Our target is collagenase from Hathewaya histolytica, or possibly just one domain of it: GGTISNNKAPIAKVTGPSTGAVGRNIEFSGKDSKDEDGKIVSYDWDFGDGATSRGKNSVHAYKKAGTYNVTLKVTDDKGATATESFTIEIKN

Our starting binder is an antibody Fv, with a heavy chain (HC) and a light chain (LC): VH: EVQLVESGGGLVQPGGSLRLSCAASGFPFRDYGFHWVRQAPGKGLEWVASINTEEGKTYYADSVKGRFTISADTSKNTAYLQMNSLRAEDTAVYYCARSQSDDDDDGTLDYWGQGTLVTVSS VL: DIQMTQSPSSLSASVGDRVTITCRASQSISDDLAWYQQKPGKAPKLLIYSLGYLFSGVPSRFSGSRSGTDFTLTISSLQPEDFATYYCQQGKSYPVTFGQGTKVEIK

Folding the sequences together gives this model.
């Protein structure tokens, strides 16, 4: 992602649980992400296990126990981006 | 677990009314949009109505405008479809479905209820 | 209104076959195309959204692709549990519209 000095970058904000279980659907949300001087036009998720998704809200299930770094990248209508990451622990 | 449970279907005469309910659980109700989709016996899927929970905007298929009203009660995590002036062609299984977000242009339906049957027959 | 024209209306196939189903939008919908699977007596289930993103739990033998306004669902090696009716759908603009459905039957 990049920073644009004359445009305010968007703010990525992830909502989701810090723990989950193998094989169970987990919901993540970017609903609290915002852009003060525009509109967010893209939400891109990386779940840390090789899977990705697109959309303000996402649903993912992990096949193996472990600790995963979940990243949300948001893009505003001027092309500026921001990311936020958080950690989820998946237990058997 | 995300669950959507429809209720309120039944047999009704033409010109009658029914109110369908869609009780939602397992997710933050305000973060999603809600939709009614119907399927007549042996036929395909037909979108009926949608509601955006954030702004309360509603949308209707031409075939139901003026007769059906979609609403949502966030305090009860429930969406409703009030159906008035029912016709034989309204006979269908009615599904409640959730969109992936509460945005107006996000009409992909990730979870569906099991449906409730509405039969309109004299 | 955006019409979704789906073909074929039905097809017969054997386990292991590669199956393709097409859906054409009457105007541009970008990548905003979803596919649903419906088995008799059951509600539809989301398979694919935003063109090629698999919904959680959907096997990788399912894929989606686009050429202009022509969209294709592919099942790379048909399994017994894949015999069902499939629908495409656009939800980018109202009215929301579905294709007419494609029934995939055992040969």

The site is mostly strands, carrying target N25, E27, T52, S53, R54, N57 and V59, with K31, G55 and K56 in loops. The antibody meets it mainly through CDR-H1, CDR-H3 and CDR-L2. Numbering runs sequentially along each chain, with no antibody scheme. Every structure and binding outcome here comes from computation, and none is a measurement. Each design is built on the best so far, which we call the parent.

We begin with HC F to I at position 34 and D to N at position 110. F34, in CDR-H1, has no lasting target contact, and D110, in CDR-H3, grazes target V59. The predicted interaction gains strength over the parent, so both substitutions stay. I34 and N110 contact the target much as their predecessors did, which leaves the gain unexplained.

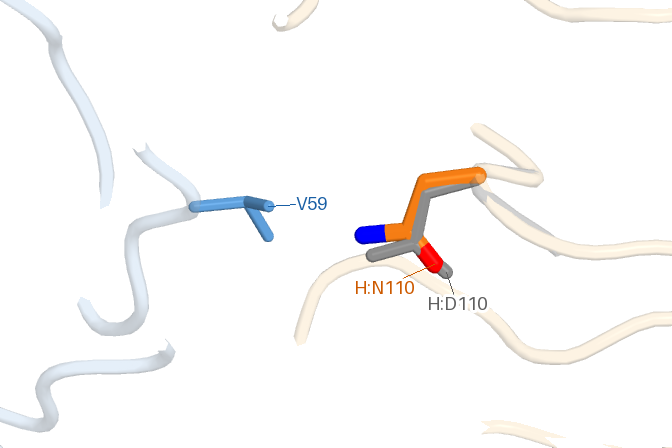
HC D to N at position 110 beside target V59, with the old side chain gray, the new one orange and the target's residues blue. Here and below, any dashes link polar atoms that lie close in one sampled model; the text goes by what most predictions agree on, which may be fewer bonds.

Next, in CDR-H3, come HC R to Y at position 98 and S to N at position 101. R98 forms a salt bridge with target E27, while S101 brushes K56 and N57. This is predicted to be a much worse binder, and it finds no convincing pose. Tyrosine cannot supply the positive charge that pairs with E27, though either substitution could be responsible.

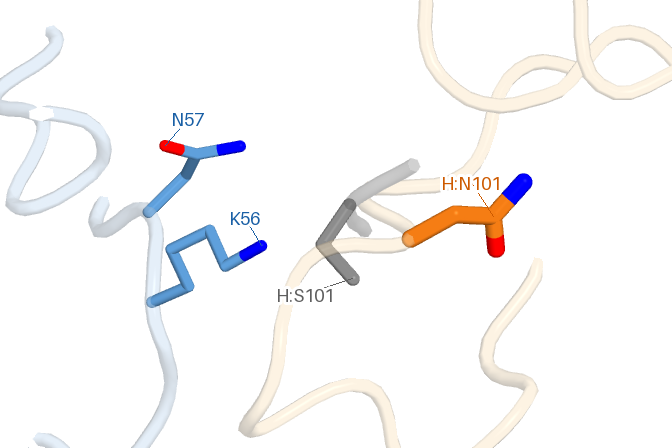
HC S to N at position 101, laid onto the parent's pose, with target K56 and N57.

Now take HC R to T at position 98 and D to N at position 102. The old residues form salt bridges with target E27 and K56, respectively. Together, the substitutions leave the predicted affinity severely compromised. No reliable placement emerges. Both replacements are neutral, and threonine is far shorter than arginine, so lost charge pairing is a plausible cause.

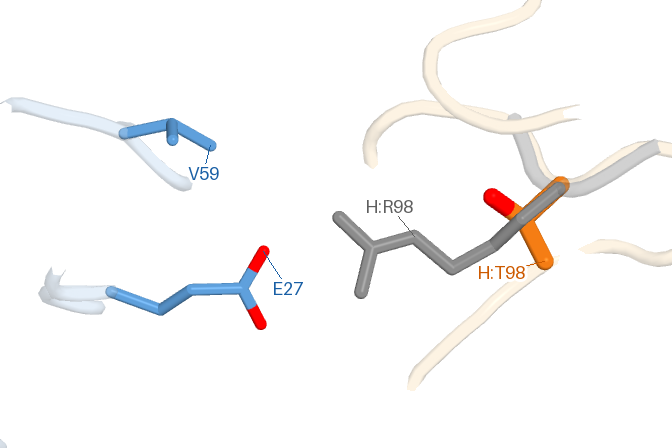
HC R to T at position 98, laid onto the parent's pose, with target E27 and V59.

We turn to HC D to R at position 102, with LC Y to F at position 49. D102 pairs with target K56, and framework Y49 hydrogen-bonds to target S53. The modelled effect on binding is a large reduction, with no dependable pose. Arginine may repel K56, and phenylalanine lacks the hydroxyl for bonding to S53.

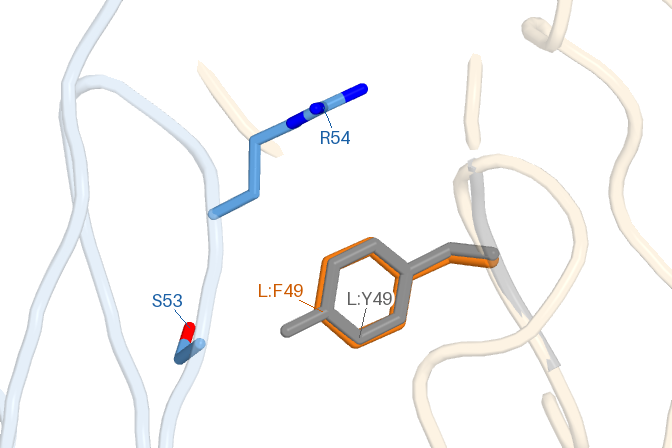
LC Y to F at position 49, laid onto the parent's pose, with target S53 and R54.

In CDR-L2, we try LC Y to W at position 53 and S to D at position 56. Y53 lies against target S53 and R54, while S56 hydrogen-bonds to N25 and rests on V59. The computed interaction loses a great deal of strength. The antibody docks differently, with W53 against target I4 and K78 and D56 making no stable contact. The original site may not accommodate the larger ring or the added charge.

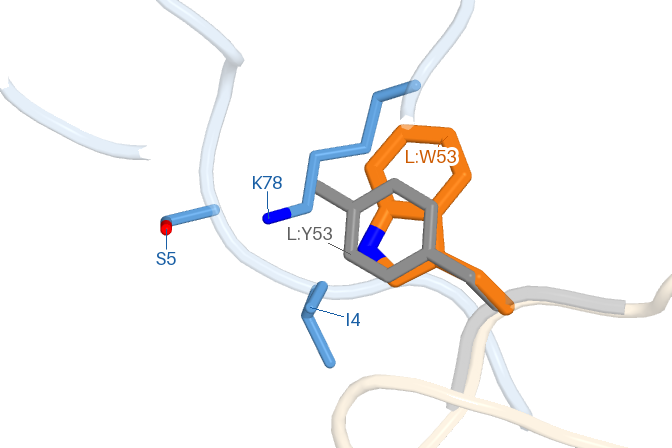
LC Y to W at position 53, with the parent laid onto the variant's pose, near target I4, S5 and K78.

In CDR-H1, consider HC F to V at position 27 and D to G at position 31. F27 skims target E27, and D31 both packs against target K31 and forms a salt bridge with it. We expect a far poorer binder, and its placement is uncertain. Glycine leaves no side chain for K31, and the smaller valine may support the loop less well.

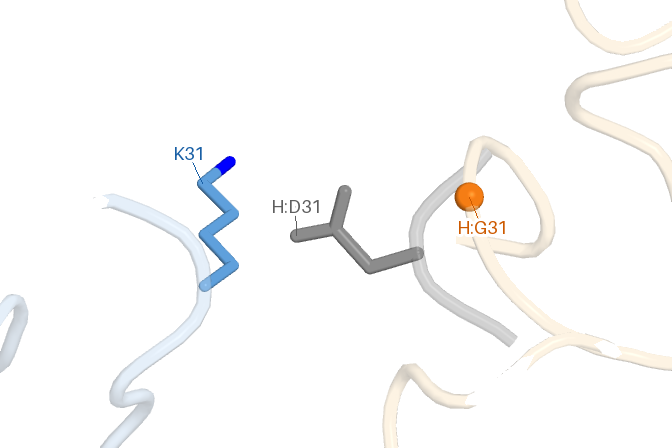
HC D to G at position 31, laid onto the parent's pose, with target K31.

Another design combines HC D to F at position 31 with LC G to S at position 91. D31 is the partner of target K31, while G91, in CDR-L3, has no regular contact. Predicted affinity falls sharply, and no pose is trustworthy. With both glycine and phenylalanine faring badly, position 31 may need the charge, although neither was tried alone.

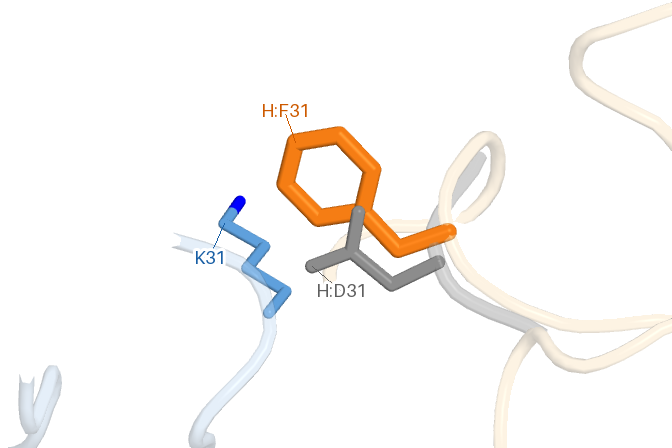
HC D to F at position 31, laid onto the parent's pose, with target K31.

Back in CDR-H3, we have HC S to R at position 101 and Y to N at position 111. S101 lightly touches target K56 and N57, and Y111 hydrogen-bonds to N25. Against the parent, modelled binding is greatly reduced, without a settled pose. Arginine brings bulk and positive charge near target lysines, while asparagine may be too short to reach N25.

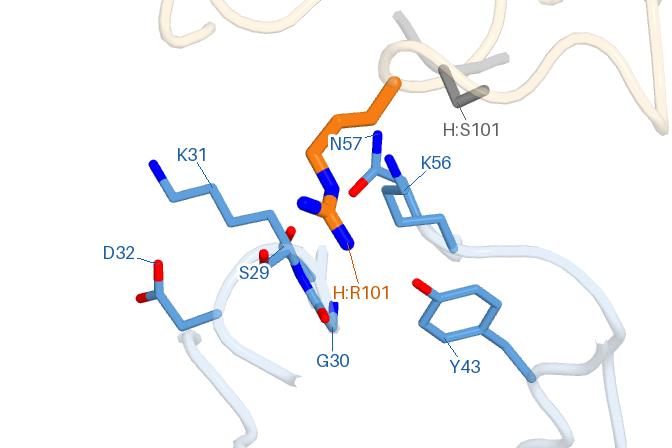
HC S to R at position 101, laid onto the parent's pose, with nearby target residues including K31, K56 and N57.

In the same loop, take HC D to N at position 102 and G to L at position 107. D102 has its salt bridge to target K56, and G107 makes no sustained contact. The predicted interaction is stronger, and this design becomes the parent. Neither new residue holds a target contact, and LC S56 stops packing on V59, so the contacts do not account for the gain. The D102 bridge appears dispensable, which shifts suspicion for the earlier design with N102 toward its loss of R98.

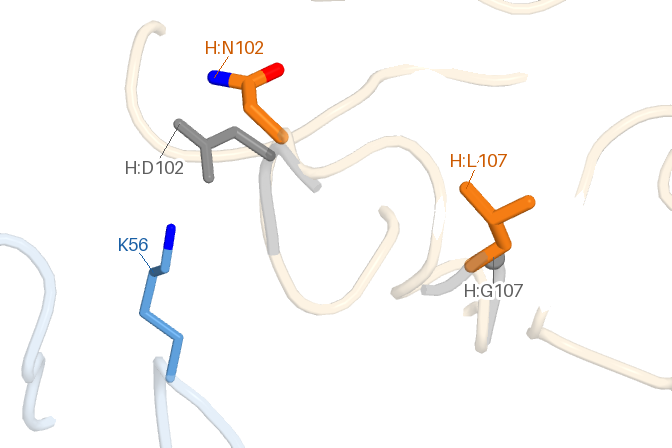
HC D to N at position 102 and G to L at position 107, with target K56.

Next we pair HC G to H at position 26 with LC S to N at position 56. G26, in CDR-H1, just reaches target E27, and S56 hydrogen-bonds to N25. The prediction is a much weaker binder. N56 keeps the bond to N25 and adds packing on target H60, but H26 has no persistent contact, and LC Y49 loses its bond to S53. The larger side chains may shift how the antibody sits.

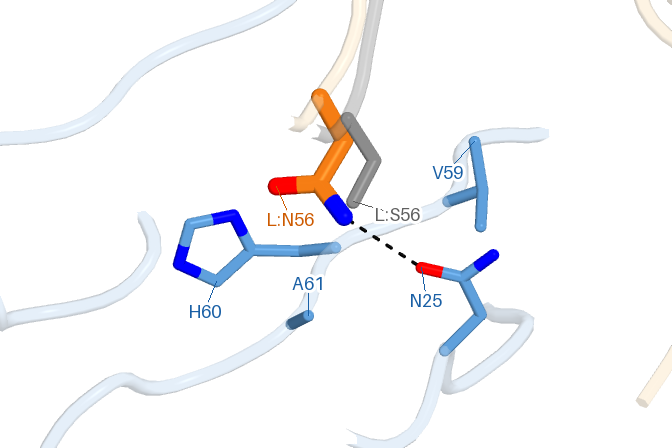
LC S to N at position 56, with target N25, V59, H60 and A61.

Now come HC S to A at position 101 and LC Y to D at position 49. S101 sits at the edge of target K56 and N57, and Y49 bonds to S53. These substitutions badly compromise the computed affinity. The pose changes, leaving A101 grazing target K31 and D49 grazing G55 and K56. Aspartate probably lacks the reach and ring surface of tyrosine, though the lost serine hydroxyl could matter too.

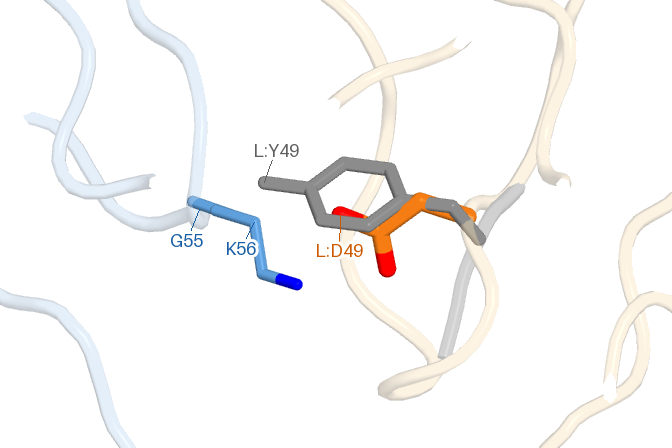
LC Y to D at position 49, with the parent laid onto the variant's pose, near target G55 and K56.

Consider HC Y to F at position 32 and LC F to L at position 55. Y32, in CDR-H1, packs against target N57, and F55, in CDR-L2, against V59. The expected effect is a steep drop in binding, and no clear pose is found. Both changes look conservative, but one removes a hydroxyl near target E27 and the other a flat ring against V59. Either might matter.

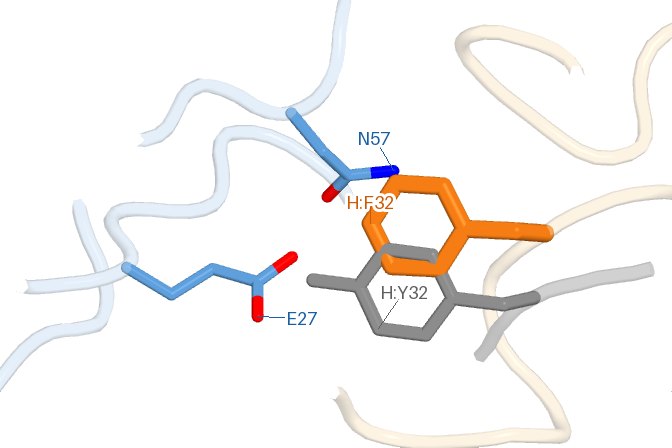
HC Y to F at position 32, with target E27 and N57.

We then try HC Y to K at position 32 and LC S to M at position 56. Y32 rests on target N57, and S56 bonds to N25. The modelled interaction is far weaker than the parent's, with no credible placement. A flexible lysine is probably a poor stand-in for the ring, and methionine lacks serine's hydroxyl.

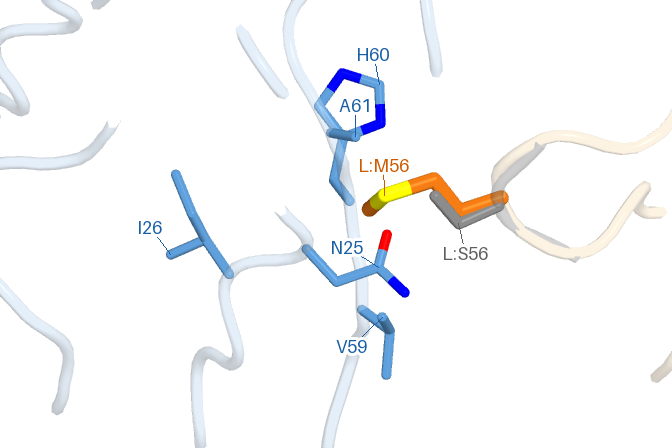
LC S to M at position 56, laid onto the parent's pose, with target N25, V59, H60 and A61.

Take HC D to E at position 106, in CDR-H3, and LC G to S at position 52, in CDR-L2. Neither old residue has a lasting target contact. This is predicted to be a better binder, and it becomes the parent. E106 packs on target G55 and hydrogen-bonds to the backbone of K56, while HC Q100 gains a bond to the backbone of R54. Glutamate's extra methylene plausibly supplies the reach. S52 makes no stable contact, but it could contribute indirectly.

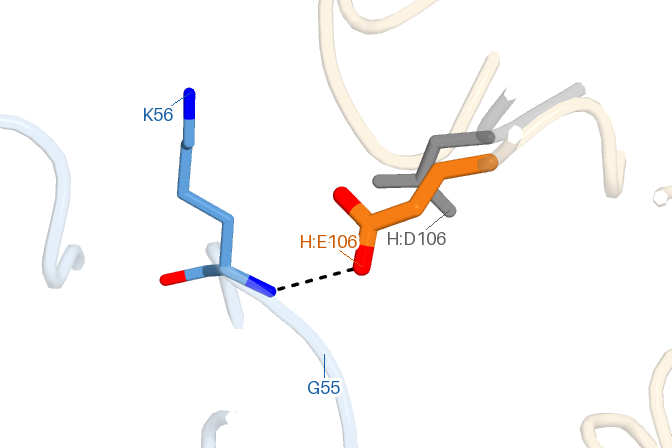
HC D to E at position 106, with target G55 and K56.

Next are HC Y to K at position 32 and R to A at position 98. In this parent, Y32 hydrogen-bonds to target E27 and packs on N57, and R98 forms its salt bridge with E27. Predicted affinity is heavily compromised, and the pose is unresolved. Both partners of E27 are replaced, and a lysine at 32 apparently cannot make up for them.

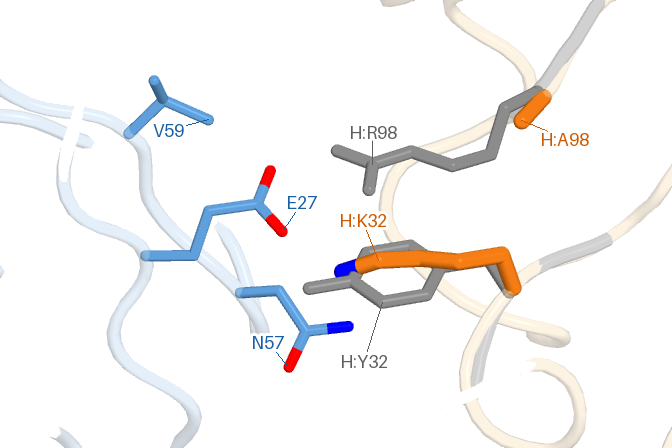
HC Y to K at position 32 and R to A at position 98, laid onto the parent's pose, with target E27, N57 and V59.

We move to HC Y to N at position 111 and LC Y to A at position 53. Y111 bonds to target N25, while Y53 covers T52, S53 and R54 and hydrogen-bonds to R54. The computed effect is a major loss of binding, with no firm placement. Alanine cannot cover that stretch of strand, and asparagine may again fall short of N25.

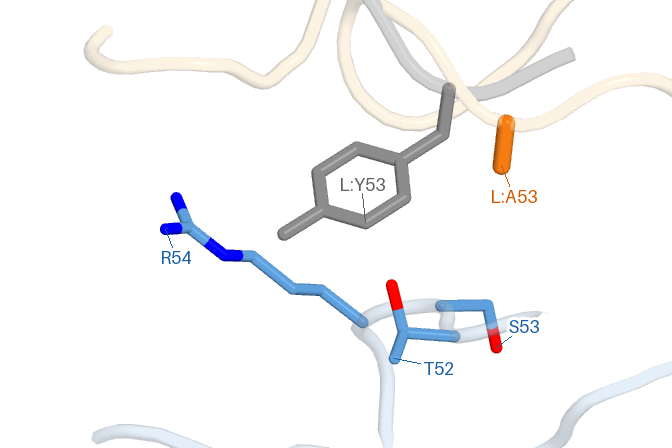
LC Y to A at position 53, with target T52, S53 and R54.

Now take HC S to D at position 101 and Y to K at position 111. S101 packs on target K56, and Y111 bonds to N25. The predicted interaction weakens greatly. D101 still packs on K56 but forms no salt bridge, and K111 has no consistent contact. Elsewhere, HC V2 and LC S56 gain packing on target E27 and V59, and LC Y49 trades S53 for the backbone of R54. HC E106 loses its bond to K56, and LC Y53 leaves T52. The new contacts seem not to repay those lost.

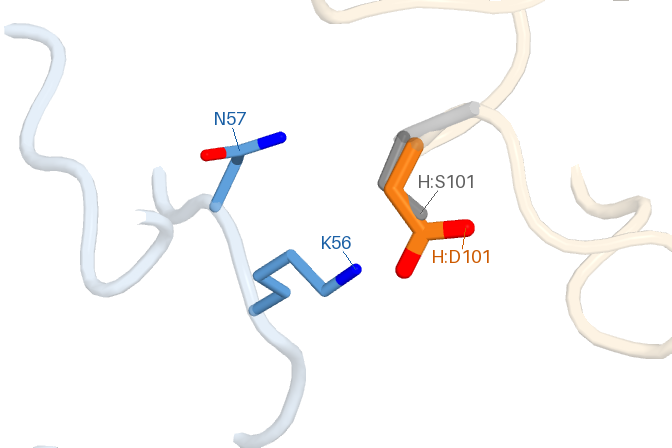
HC S to D at position 101, with target K56 and N57.

On the LC, consider D to E at position 31 and Y to R at position 49. D31, in CDR-L1, forms a salt bridge with target R54, and Y49 bonds to S53. We expect a much worse binder. Yet E31 keeps the bridge, and R49 bonds to both S53 and the backbone of R54, although HC Y32 loses its bond to E27. These contacts hardly explain so large a drop. Placing arginine near target R54 may be costly.

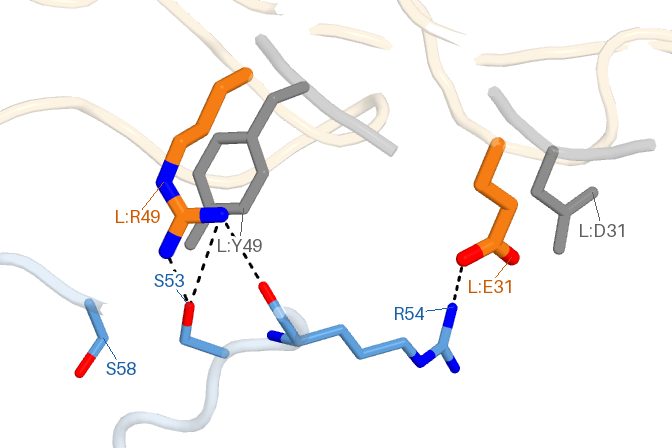
LC Y to R at position 49 and D to E at position 31, with target S53, R54 and S58.

The best design overall is therefore the one that introduced HC E106 and LC S52, and it also carries HC I34, N102, L107 and N110. It is predicted to bind far better than the start, with a confidently modelled interface.

Its sequences are: VH: EVQLVESGGGLVQPGGSLRLSCAASGFPFRDYGIHWVRQAPGKGLEWVASINTEEGKTYYADSVKGRFTISADTSKNTAYLQMNSLRAEDTAVYYCARSQSNDDDELTLNYWGQGTLVTVSS VL: DIQMTQSPSSLSASVGDRVTITCRASQSISDDLAWYQQKPGKAPKLLIYSLSYLFSGVPSRFSGSRSGTDFTLTISSLQPEDFATYYCQQGKSYPVTFGQGTKVEIK

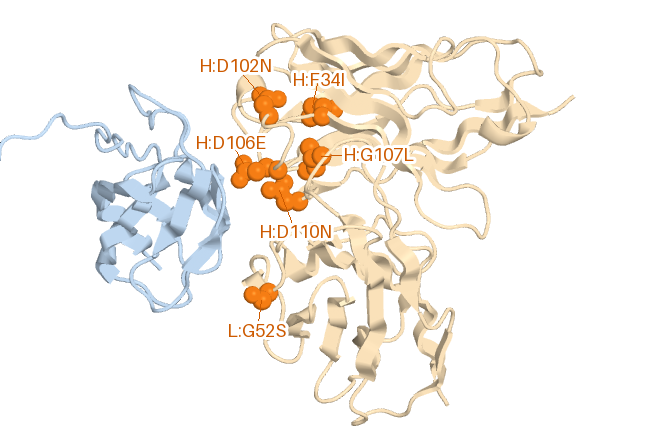
The whole final complex, with the target pale blue, the binder pale orange and the side chains that differ from the start as orange spheres.

So what does this target want? The predictions favor complementary charges: HC R98 for target E27, HC D31 for K31, HC D103 for K56 and LC D31 for R54. They favor aromatic residues along the strands: HC Y32 at E27 and N57, HC Y111 at N25, LC Y49 at S53, LC Y53 across T52 to R54, and LC F55 on V59. They also favor small serines at HC 101 and LC 56, and side chains long enough to reach the target's backbone at HC Q100 and E106.

They disfavor removing R98 or HC D31, replacing those aromatics even with close relatives, and putting arginine near target K56. The predicted gains come from changing residues with little initial contact, along with the apparently dispensable D102. Because every substitution came in a pair, each single-position preference remains an inference.